Tuning an antibody Fv against an SRPBCC domain protein

A tryptophan on a loop is the most distinctive residue of this site, which also offers arginine-rich strands and a second loop bearing two aspartates. The target is an SRPBCC domain-containing protein from Amycolatopsis, possibly just one domain of it. All structures and outcomes here are computed predictions, and none has been tested at the bench.

Target sequence: MPYPPERLWAFLVSKEGAEIWLGPGAELPRERGAVYETANGTTGEIRSFHEGDRIRLTWRPKDWDHDSTMQVTVSGTGQKSTLRFHQEWLSGPEERAGQRAYWKDVTERVVAALAER

Starting Fv: VH: EVQLQESGPSLVKPSQTLSLTCSVTGDSIKKNIWSWIRKFPGNKLEYMGYITGEGSTYYHPSLKSRISITRDTSKNQHYLQLSSVTTEDTATYYCANLSYGYWGEGTLVTVSA VL: DIVLTQSPATLSVTPGDSVSLSCRASQSVYEDLHWYQQKSHESPRLLIKYASVLMSGIPSRFSGSGSGTDFTLSINSVETEDFGMYFCQQDVSPPVTFGGGTKLEIK

Predicted complex (target, then binder):
Amino acid sequence: MPYPPERLWAFLVSKEGAEIWLGPGAELPRERGAVYETANGTTGEIRSFHEGDRIRLTWRPKDWDHDSTMQVTVSGTGQKSTLRFHQEWLSGPEERAGQRAYWKDVTERVVAALAER
Amino acid sequence: EVQLQESGPSLVKPSQTLSLTCSVTGDSIKKNIWSWIRKFPGNKLEYMGYITGEGSTYYHPSLKSRISITRDTSKNQHYLQLSSVTTEDTATYYCANLSYGYWGEGTLVTVSA
Amino acid sequence: DIVLTQSPATLSVTPGDSVSLSCRASQSVYEDLHWYQQKSHESPRLLIKYASVLMSGIPSRFSGSGSGTDFTLSINSVETEDFGMYFCQQDVSPPVTFGGGTKLEIK
């Protein structure tokens, strides 16, 4: 992305940013073990939070019978940054495909929101 | 409070199938992930696999040809079957919910001719 | 599979001593490293989640630190009830794996 990593990170942890990738109504906690819930029923807890670098959390949408783990990472230098979503503990190929599509959509929405600023 | 208890035979002969029951009280097994773990003599722990409330399973690759985990939601129980056992399968077997850190008391199964 | 190597295998100490137990991962597990205590004839008890989060009801003399591949469980002023086995565990990706354990015993 053609933005400094600090700018991308600030957006991702903001209220507006968190609602894009976590879900509507989300408030992103910073402490390990802190729980979150979105208005559409996604729940989880923070596993680690490294400011400006990465967040790891559990991710369980309302209709799932299991948790997954998700990592968001911001990297880069100067005026260039990279946003990466990585997810583990998915139940199979169908769930993996659904989550790939979800994170692609999230990435596009983040890019669009940053371009408007 | 959630409690887990393993039950089943304590002695199994080689080549037979080891069968254990995990009974859960204080929560419904229709939600969450329920795991089986075993502890070998010498205190080595091995993760065996899990079952979800919907019945989806994960098995450790080294056991995949021999292991089956099933459940009966009406009895709030899940079950471990391990086929073609050898003396190397002698261990204490635990059922657990690793997300909350809840473990059963464990049951020792000895495989002996 | 991610290998967790615990050292030392045995620690012999006197009550009141402070100790550190090591867990090393064969690849990064980030902070997805948890610590258990298992006393004789008991099931494992979760002490610490996410490398450093002390579970409710666990005495404050227990603490955890580390990230990536190197982790430490510390016990400040060991009490007689603390003797037993200690295991680390990771769940960063399948399969879940455990360390070989450290036995904490009275000198």
């Amino acid at each position: 992305m053609p933005y400094p990593p600090e700018r991308l990170w600030a957006f991702l942890v903001s209220k507006e940013g968190a609602e894009i990738w976590l879900g509507p109504g989300a408030e992103l906690p910073r402490e390990r073990g802190a729980v979150y819930e979105t208005a559409n029923g996604t729940t989880g807890e923070i596993r680690s939070f490294h400011e400006g670098d990465r967040i790891r959390l559990t991710w369980r949408p309302k209709d799932w019978d299991h948790d997954s783990t998700m990592q968001v990472t911001v990297s880069g230098t100067g005026q260039k940054s990279t946003l990466r979503f990585h997810q583990e503990w998915l139940s199979g190929p169908e769930e993996r495909a659904g989550q790939r599509a979800y994170w692609k959509d999230v990435t596009e929405r983040v890019v669009a929101a940053l371009a408007e600023r | 409070e959630v409690q887990l208890q393993e039950s089943g035979p304590s002695l199994v002969k080689p080549s037979q199938t080891l069968s254990l029951t995990c009974s859960v009280t204080g929560d419904s097994i229709k939600k969450n992930i329920w795991s089986w773990i075993r502890k070998f003599p010498g205190n080595k722990l091995e993760y065996m696999g899990y079952i979800t409330g919907e019945g989806s399973t994960y098995y450790h690759p080294s056991l995949k040809s021999r292991i089956s985990i099933t459940r009966d939601t009406s009895k709030n129980q899940h079950y471990l079957q391990l086929s073609s056992v050898t003396t190397e399968d002698t261990a204490t077997y635990y059922c657990a919910n690793l997300s909350y850190g809840y473990w059963g008391e464990g049951t020792l199964v000895t495989v002996s001719a | 599979d991610i290998v967790l190597t615990q050292s030392p295998a045995t620690l012999s100490v006197t009550p009141g001593d402070s100790v550190s137990l090591s867990c090393r991962a064969s690849q990064s597990v980030y902070e997805d490293l948890h610590w258990y205590q298992q006393k004789s004839h008991e099931s494992p008890r979760l002490l610490i989640k996410y490398a450093s989060v002390l579970m409710s009801g666990i005495p404050s003399r227990f603490s955890g630190s580390g990230s990536g591949t190197d982790f430490t469980l510390s016990i400040n002023s060991v009490e007689t009830e603390d003797f037993g086995m200690y295991f680390c565990q990771q769940d960063v990706s399948p399969p879940v794996t455990f360390g070989g354990g450290t036995k904490l015993e009275i000198k």

Binder residues carry H: or L: for the heavy or light chain, and target residues have no prefix. Numbering is sequential along each chain rather than by an antibody scheme. At the start, the light chain faces Arg47, Arg54 and Arg56, the heavy chain meets the loop at Asp65 and His66, and both touch Trp89.

1. The first variant combines H:K31R in CDR-H1 with H:S99H and H:Y100R in CDR-H3. H:Lys31 grazes Arg60, H:Ser99 grazes Asp67, and H:Tyr100 has no lasting contact. My note on this trio: probably a better binder, by prediction. H:Arg100 forms a salt bridge with Asp67, while H:His99 and H:Ile33 now rest against Trp89. These gains plausibly outweigh having both new arginines near the positive Arg60. All three mutations carry forward as the running best.

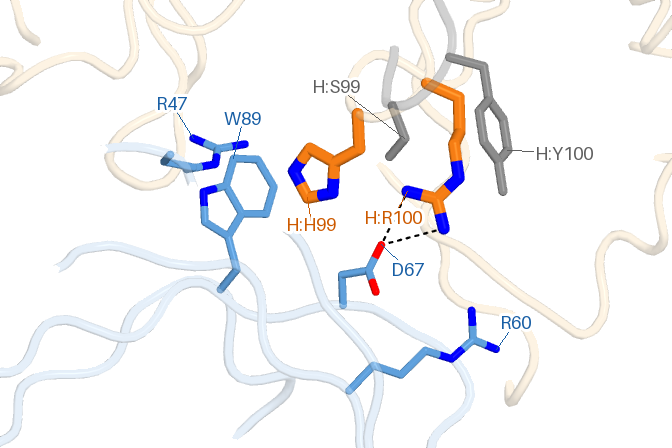
H:S99H and H:Y100R near Arg60, Asp67 and Trp89, with old side chains gray, new ones orange and target residues blue. In every panel, a dashed line is a polar contact in that particular model; the text counts only contacts that most of the models share.

2. H:T52S alters a CDR-H2 hydrogen bond partner of Asp65, and L:Y30H replaces a CDR-L1 ring lying against Arg54, Arg56 and Gln71. With both, the binder likely ranks far below the running best. The serine keeps its bond and the histidine hydrogen bonds to Arg54 and Gln71, but L:Glu31 loses its salt bridge to Arg54 and H:Ile33 leaves Trp89. The larger tyrosine ring may help position Arg54.

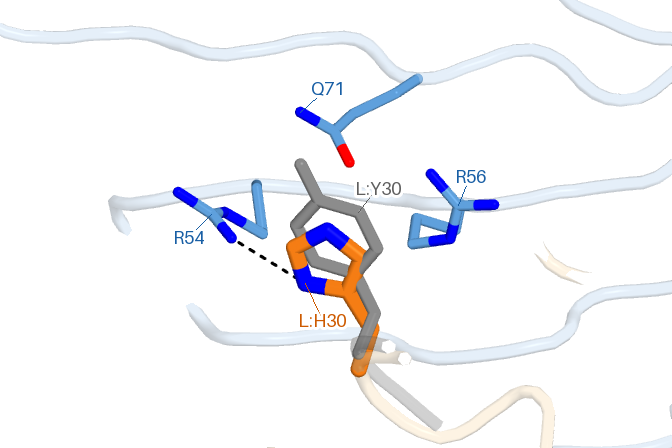
L:Y30H beside Arg54, Arg56 and Gln71.

3. H:R31S, H:T52K and H:G53R change the arginine near Arg60 and two residues that hydrogen bond to Asp65, the glycine by a backbone bond. The way I read the prediction, this is a large loss for binding. The model finds no convincing placement for the Fv. Positive charges near an aspartate sound attractive, but two long side chains may crowd a turn that already sits close to the target.

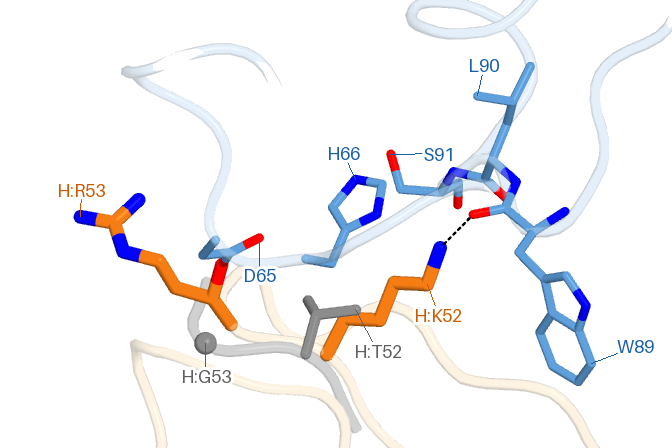
H:T52K and H:G53R near Asp65, His66 and Trp89.

4. H:S56T changes a CDR-H2 serine that brushes Ser91, and L:K49D changes a framework lysine salt-bridged to Glu45. Predicted binding after these mutations is much weaker, and the docking becomes uncertain. I suspect the charge reversal, which would put an acid opposite an acid where there was an attractive pair.

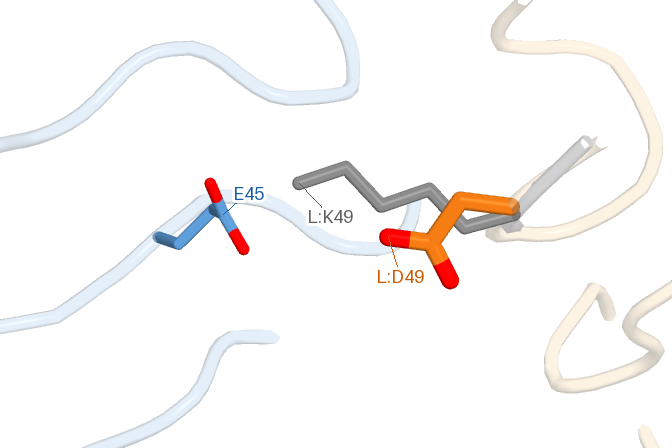
L:K49D opposite Glu45, overlaid on the earlier pose.

5. H:I33V shortens a CDR-H1 side chain touching His66 and Trp89, while L:D32S replaces a CDR-L1 aspartate paired with both Arg47 and Arg56. Judged against the running best, this variant's modelled hold is far looser. No reliable complex emerges. Serine cannot balance two positive charges, so the missing carboxylate is the likelier cause.

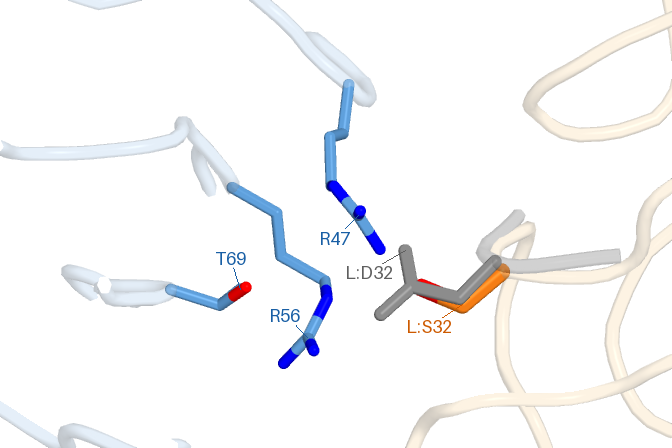
L:D32S with Arg47, Arg56 and Thr69, overlaid on the earlier pose.

6. H:I33L and L:D32N revisit those two positions, joined by L:E31N. L:Glu31 touches Arg32, hydrogen bonds to Ser48 and His50, and pairs with Arg54. From what the model says, the set likely diminishes binding sharply, leaving no trustworthy contacts to inspect. Amides can still hydrogen bond, but this basic patch probably needs the negative charges.

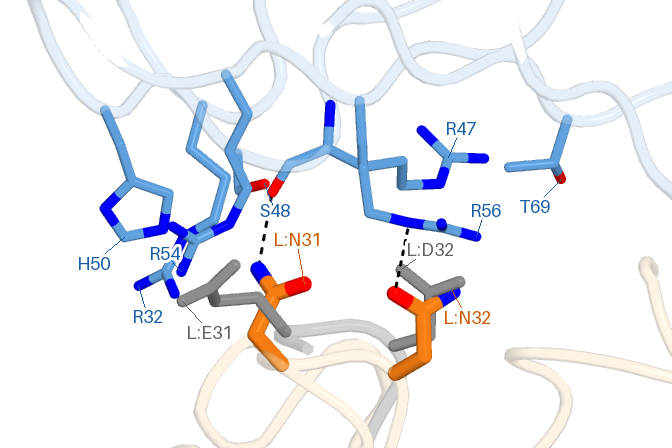
L:E31N and L:D32N among Arg47, Ser48, His50, Arg54 and Arg56.

7. L:Y30V and L:D32N replace the ring on Arg54, Arg56 and Gln71 and the acid serving Arg47 and Arg56. My note on this pair: probably a much worse binder, as computed. Its position on the target is unresolved. Every variant lacking L:Asp32 fares badly, which suggests that its charge matters, though it is never mutated alone.

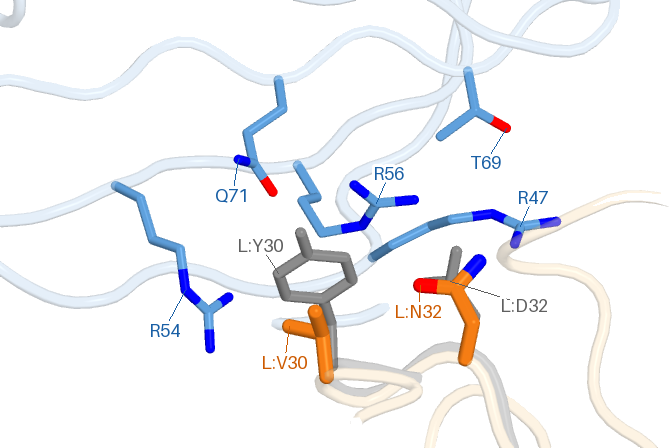
L:Y30V and L:D32N near Arg47, Arg54 and Arg56, overlaid on the earlier pose.

8. H:T52L and H:G53S alter two partners of Asp65, and L:S93K replaces a CDR-L3 serine resting on Glu88. With these, the binder likely ranks alongside the running best, so they are not kept. H:Leu52 trades its hydrogen bond for contact with His66, H:Ser53 adds a bond to Asp65, and L:Lys93 touches Glu88 without a salt bridge. H:Arg31 gains a backbone bond to Arg60 as H:Ile33 leaves Trp89. The gains and losses may simply cancel.

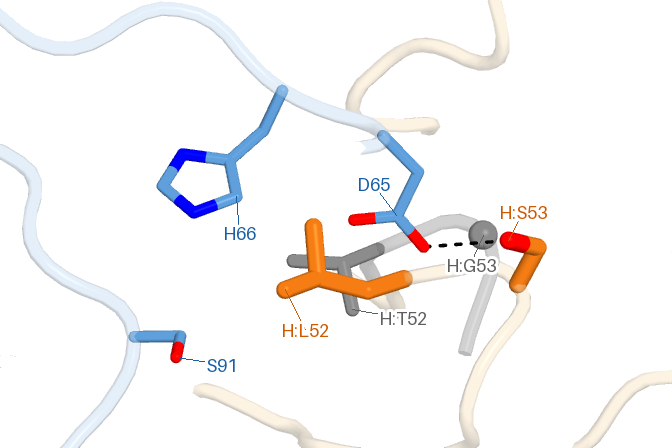
H:T52L and H:G53S beside Asp65, His66 and Ser91.

9. H:S56T, at the fringe by Ser91, now comes with L:Y30N, replacing the ring on Arg54, Arg56 and Gln71. The way I see it, this is a predicted loss for binding. H:Thr56 settles against Ser91, while L:Asn30 bonds to Arg54 and touches Arg56 but not Gln71. As with histidine here, the salt bridge from L:Glu31 to Arg54 disappears, again suggesting that the tyrosine supports its neighbour.

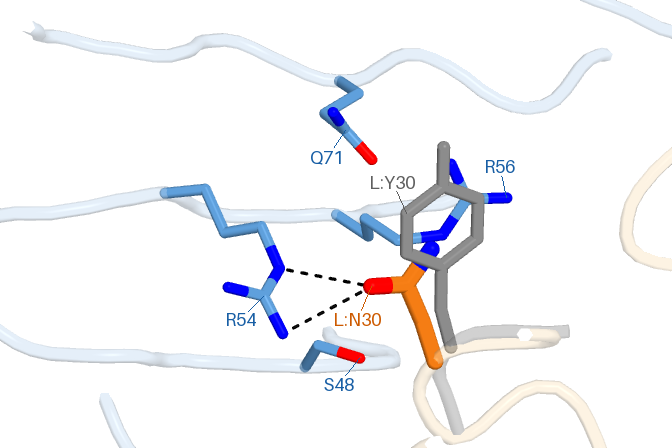
L:Y30N with Ser48, Arg54, Arg56 and Gln71.

10. H:H99Y and H:R100N replace the CDR-H3 residues that contact Trp89 and pair with Asp67, respectively. Binding afterwards is expected to be weaker. H:Tyr99 hydrogen bonds to Thr58 and lies against it and Asp67, while H:Asn100 finds no steady partner. The new contacts apparently do not repay the lost salt bridge and tryptophan packing.

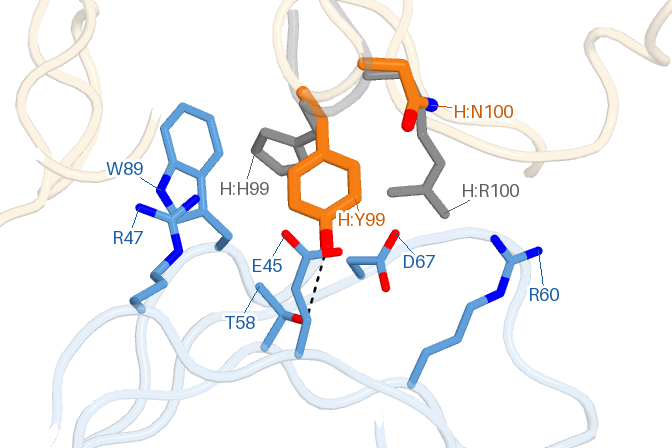
H:H99Y and H:R100N near Thr58, Arg60, Asp67 and Trp89.

11. L:Y50L and L:S52Y in CDR-L2 come with L:P94F in CDR-L3. L:Tyr50 lies against Arg32, Gly33 and Arg47 and hydrogen bonds to Glu45 and Arg32; L:Ser52 bonds to Arg32; L:Pro94 touches Trp89. Against the running best, the predicted grip is far looser, with no dependable binding geometry. Losing the tyrosine's network could explain it, as could the added bulk at either other position.

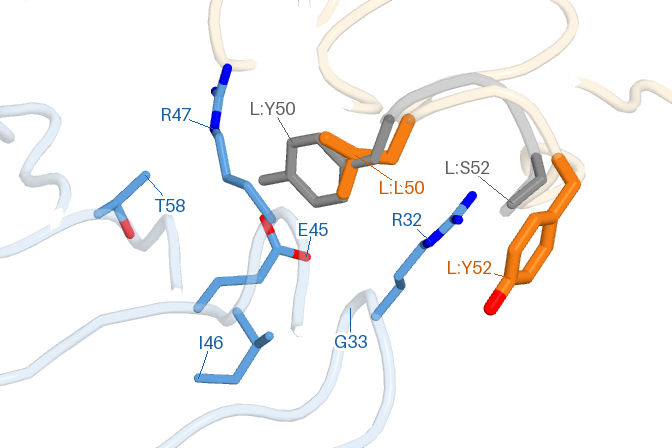
L:Y50L and L:S52Y near Arg32, Gly33, Glu45 and Arg47.

12. H:I33A trims the side chain on His66 and Trp89, and L:S93R lengthens the one on Glu88. According to the model, the pair likely enhances binding. L:Arg93 makes a salt bridge with Glu88, which lysine does not in variant 8. H:Ala33 only skims Asp65 and His66, but H:Arg31 and H:Asn32 gain hydrogen bonds to Arg60, the latter giving up a backbone bond to Asp65, and H:His99 reaches Asp67. The charge pair, a resettled CDR-H1 or both may be responsible. Both mutations join the running best.

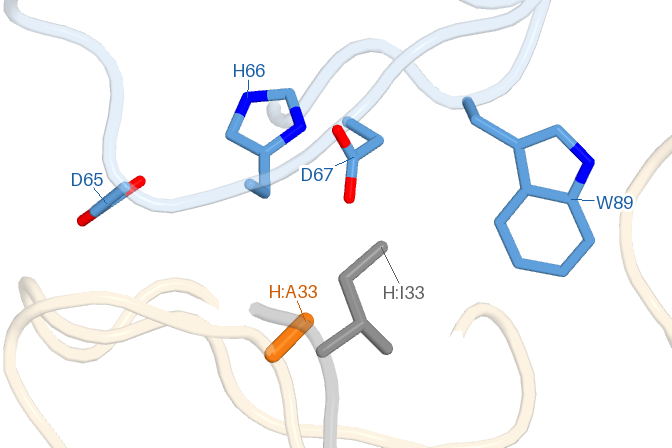
H:I33A beside Asp65, His66, Asp67 and Trp89.

13. Next are H:T52Y, H:G53S and H:H99D. H:Thr52 now rests on His66, H:Gly53 has its backbone bond to Asp65, and H:His99 touches Thr58 and Asp67. My note here: probably a far worse binder in the model, which cannot place it with confidence. An aspartate could repel Asp67, and tyrosine may be too large for the turn. H:G53S is less suspect, being tolerated in variant 8.

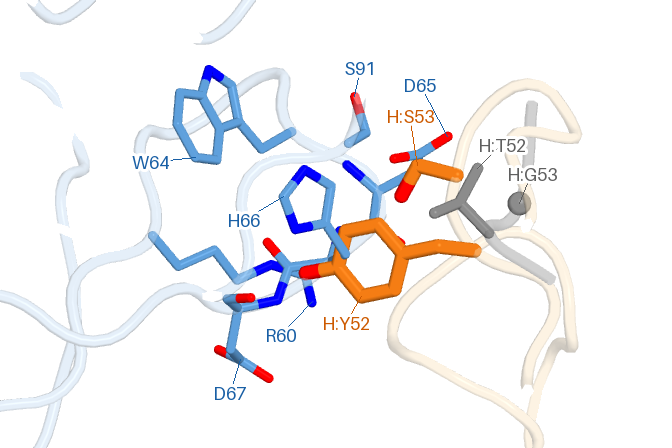
H:T52Y and H:G53S near Asp65 and His66, overlaid on the earlier pose.

14. H:N32S, H:L98F and H:H99K change the asparagine bonded to Arg60, a CDR-H3 leucine without steady target contact, and the histidine on Thr58 and Asp67. With these, the binder likely ranks below the running best. H:Ser32 only grazes Asp65, H:Phe98 stays unengaged, and H:Lys99 scarcely reaches Asp67 and Trp89. H:Arg100 loses its salt bridge and L:Tyr50 its packing against Arg32. My guess is that the altered loops seat less well.

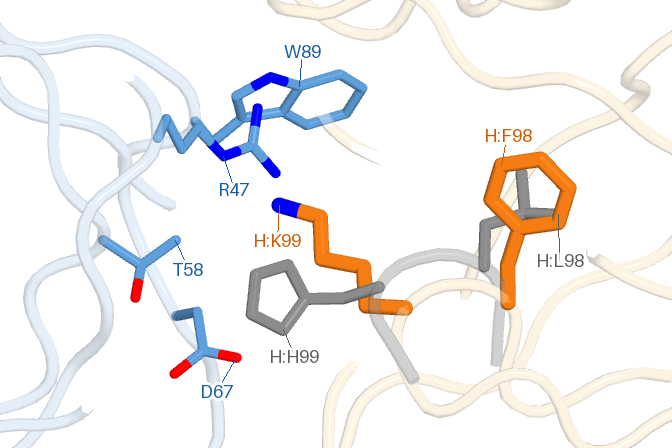
H:H99K and H:L98F with Arg47, Thr58, Asp67 and Trp89.

15. H:T52H and L:P94M replace the threonine against His66 and the proline against Trp89. As I see it, the prediction is a heavy loss for binding. No credible arrangement is found. Proline both stiffens CDR-L3 and offers a compact ring to the indole, which flexible methionine may fail to mimic, though the histidine could also fit poorly.

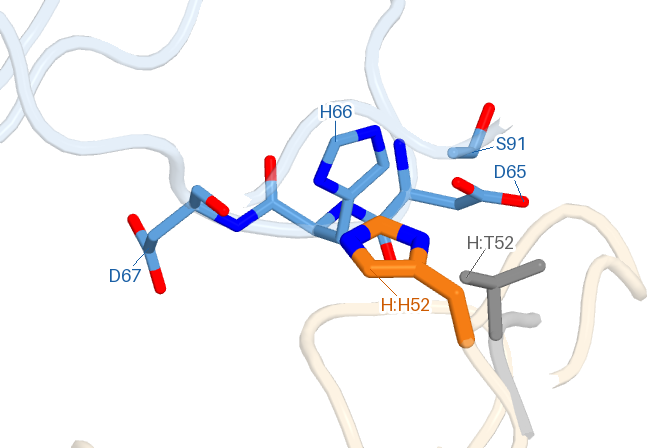
H:T52H near Asp65 and His66, overlaid on the earlier pose.

16. L:R93I and L:P94W replace the arginine paired with Glu88 and that same proline on Trp89. Computed binding after this is much weaker, and the structure is too uncertain to read. Isoleucine cannot form the salt bridge, and tryptophan may crowd Trp89. Every larger replacement for L:Pro94 accompanies a steep drop, although always alongside other mutations.

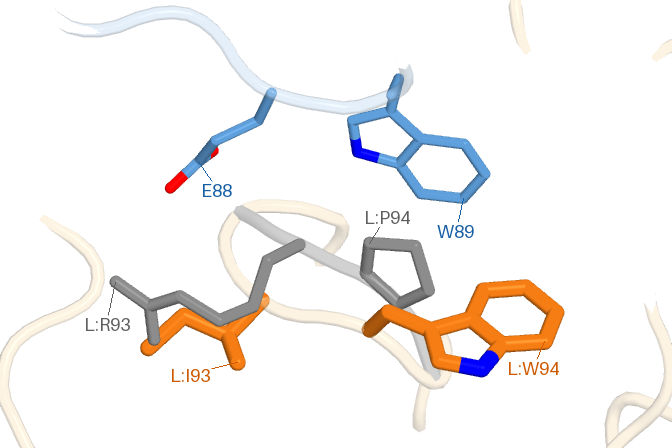
L:P94W and L:R93I beside Glu88 and Trp89.

17. L:E31L removes the acid engaging Ser48, His50 and Arg54, while L:Y50H shrinks the ring that spans Arg32, Gly33 and Arg47 and bonds to Glu45. Judged against the running best, the expected hold is far looser. The model settles on no clear orientation. Leucine offers that polar patch neither charge nor side-chain hydrogen bonds, and histidine may fall short of Glu45.

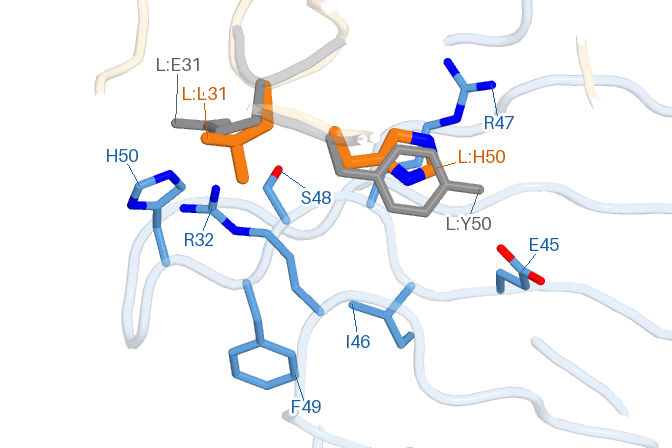
L:Y50H and L:E31L near Arg32, Glu45, Ser48 and His50, overlaid on the earlier pose.

18. L:V29I enlarges a CDR-L1 residue with no regular target contact, and L:V96A trims a CDR-L3 valine touching Trp89. From what the model says, this likely enhances binding. L:Ile29 stays off the target and L:Ala96 hardly reaches Trp89, but framework H:Tyr47, H:His99 and L:Asp91 all gain packing against that tryptophan, with H:His99 leaving Asp67. Alanine may let the indole settle between the chains, though L:Ile29 could contribute by shaping its loop. Both mutations are kept.

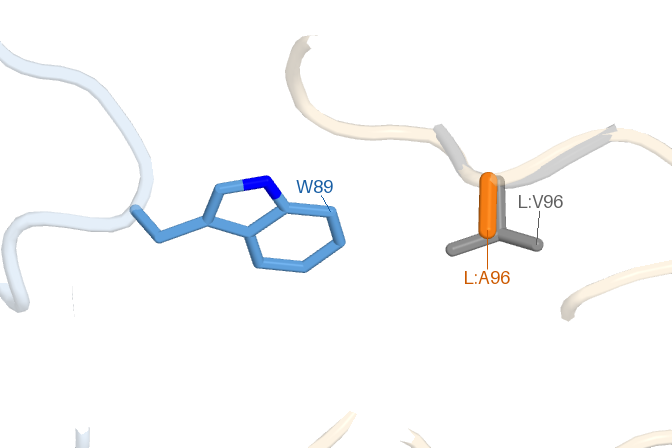
L:V96A beside Trp89.

Variant 18 is the best overall and is predicted to bind far better than the start. It carries H:K31R, H:I33A, H:S99H, H:Y100R, L:V29I, L:S93R and L:V96A.

Final Fv: VH: EVQLQESGPSLVKPSQTLSLTCSVTGDSIKRNAWSWIRKFPGNKLEYMGYITGEGSTYYHPSLKSRISITRDTSKNQHYLQLSSVTTEDTATYYCANLHRGYWGEGTLVTVSA VL: DIVLTQSPATLSVTPGDSVSLSCRASQSIYEDLHWYQQKSHESPRLLIKYASVLMSGIPSRFSGSGSGTDFTLSINSVETEDFGMYFCQQDVRPPATFGGGTKLEIK

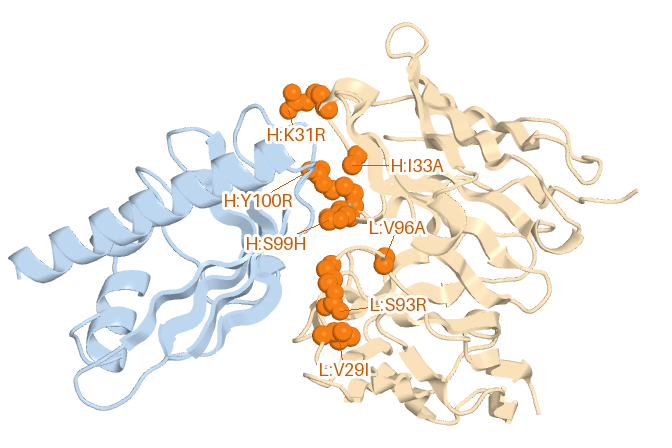
The final complex, with the target pale blue, the binder pale orange and side chains that differ from the start as orange spheres.

Since the mutations all come in groups, the preferences at single positions are inferences. Along the target's strands, the predictions favor matched charges: acids at L:Glu31 and L:Asp32 for Arg47, Arg54 and Arg56, and a base at L:Lys49 for Glu45. They also favor the broad rings of L:Tyr30 and L:Tyr50 against the arginines. Arginine suits H:100, opposite Asp67, and L:93, opposite Glu88, although the latter pair shows only packing in the final model.

Around Trp89, the predictions favor a pocket lined by H:Tyr47, H:Tyr50, H:His99, L:Asp91 and L:Pro94, with small side chains nearby at L:96 and H:33. They argue against neutralizing the CDR-L1 acids, placing an acid opposite Glu45 or Asp67, replacing L:Pro94 with something bulky, or loading the turn at H:52 and H:53 with aromatic or long basic side chains.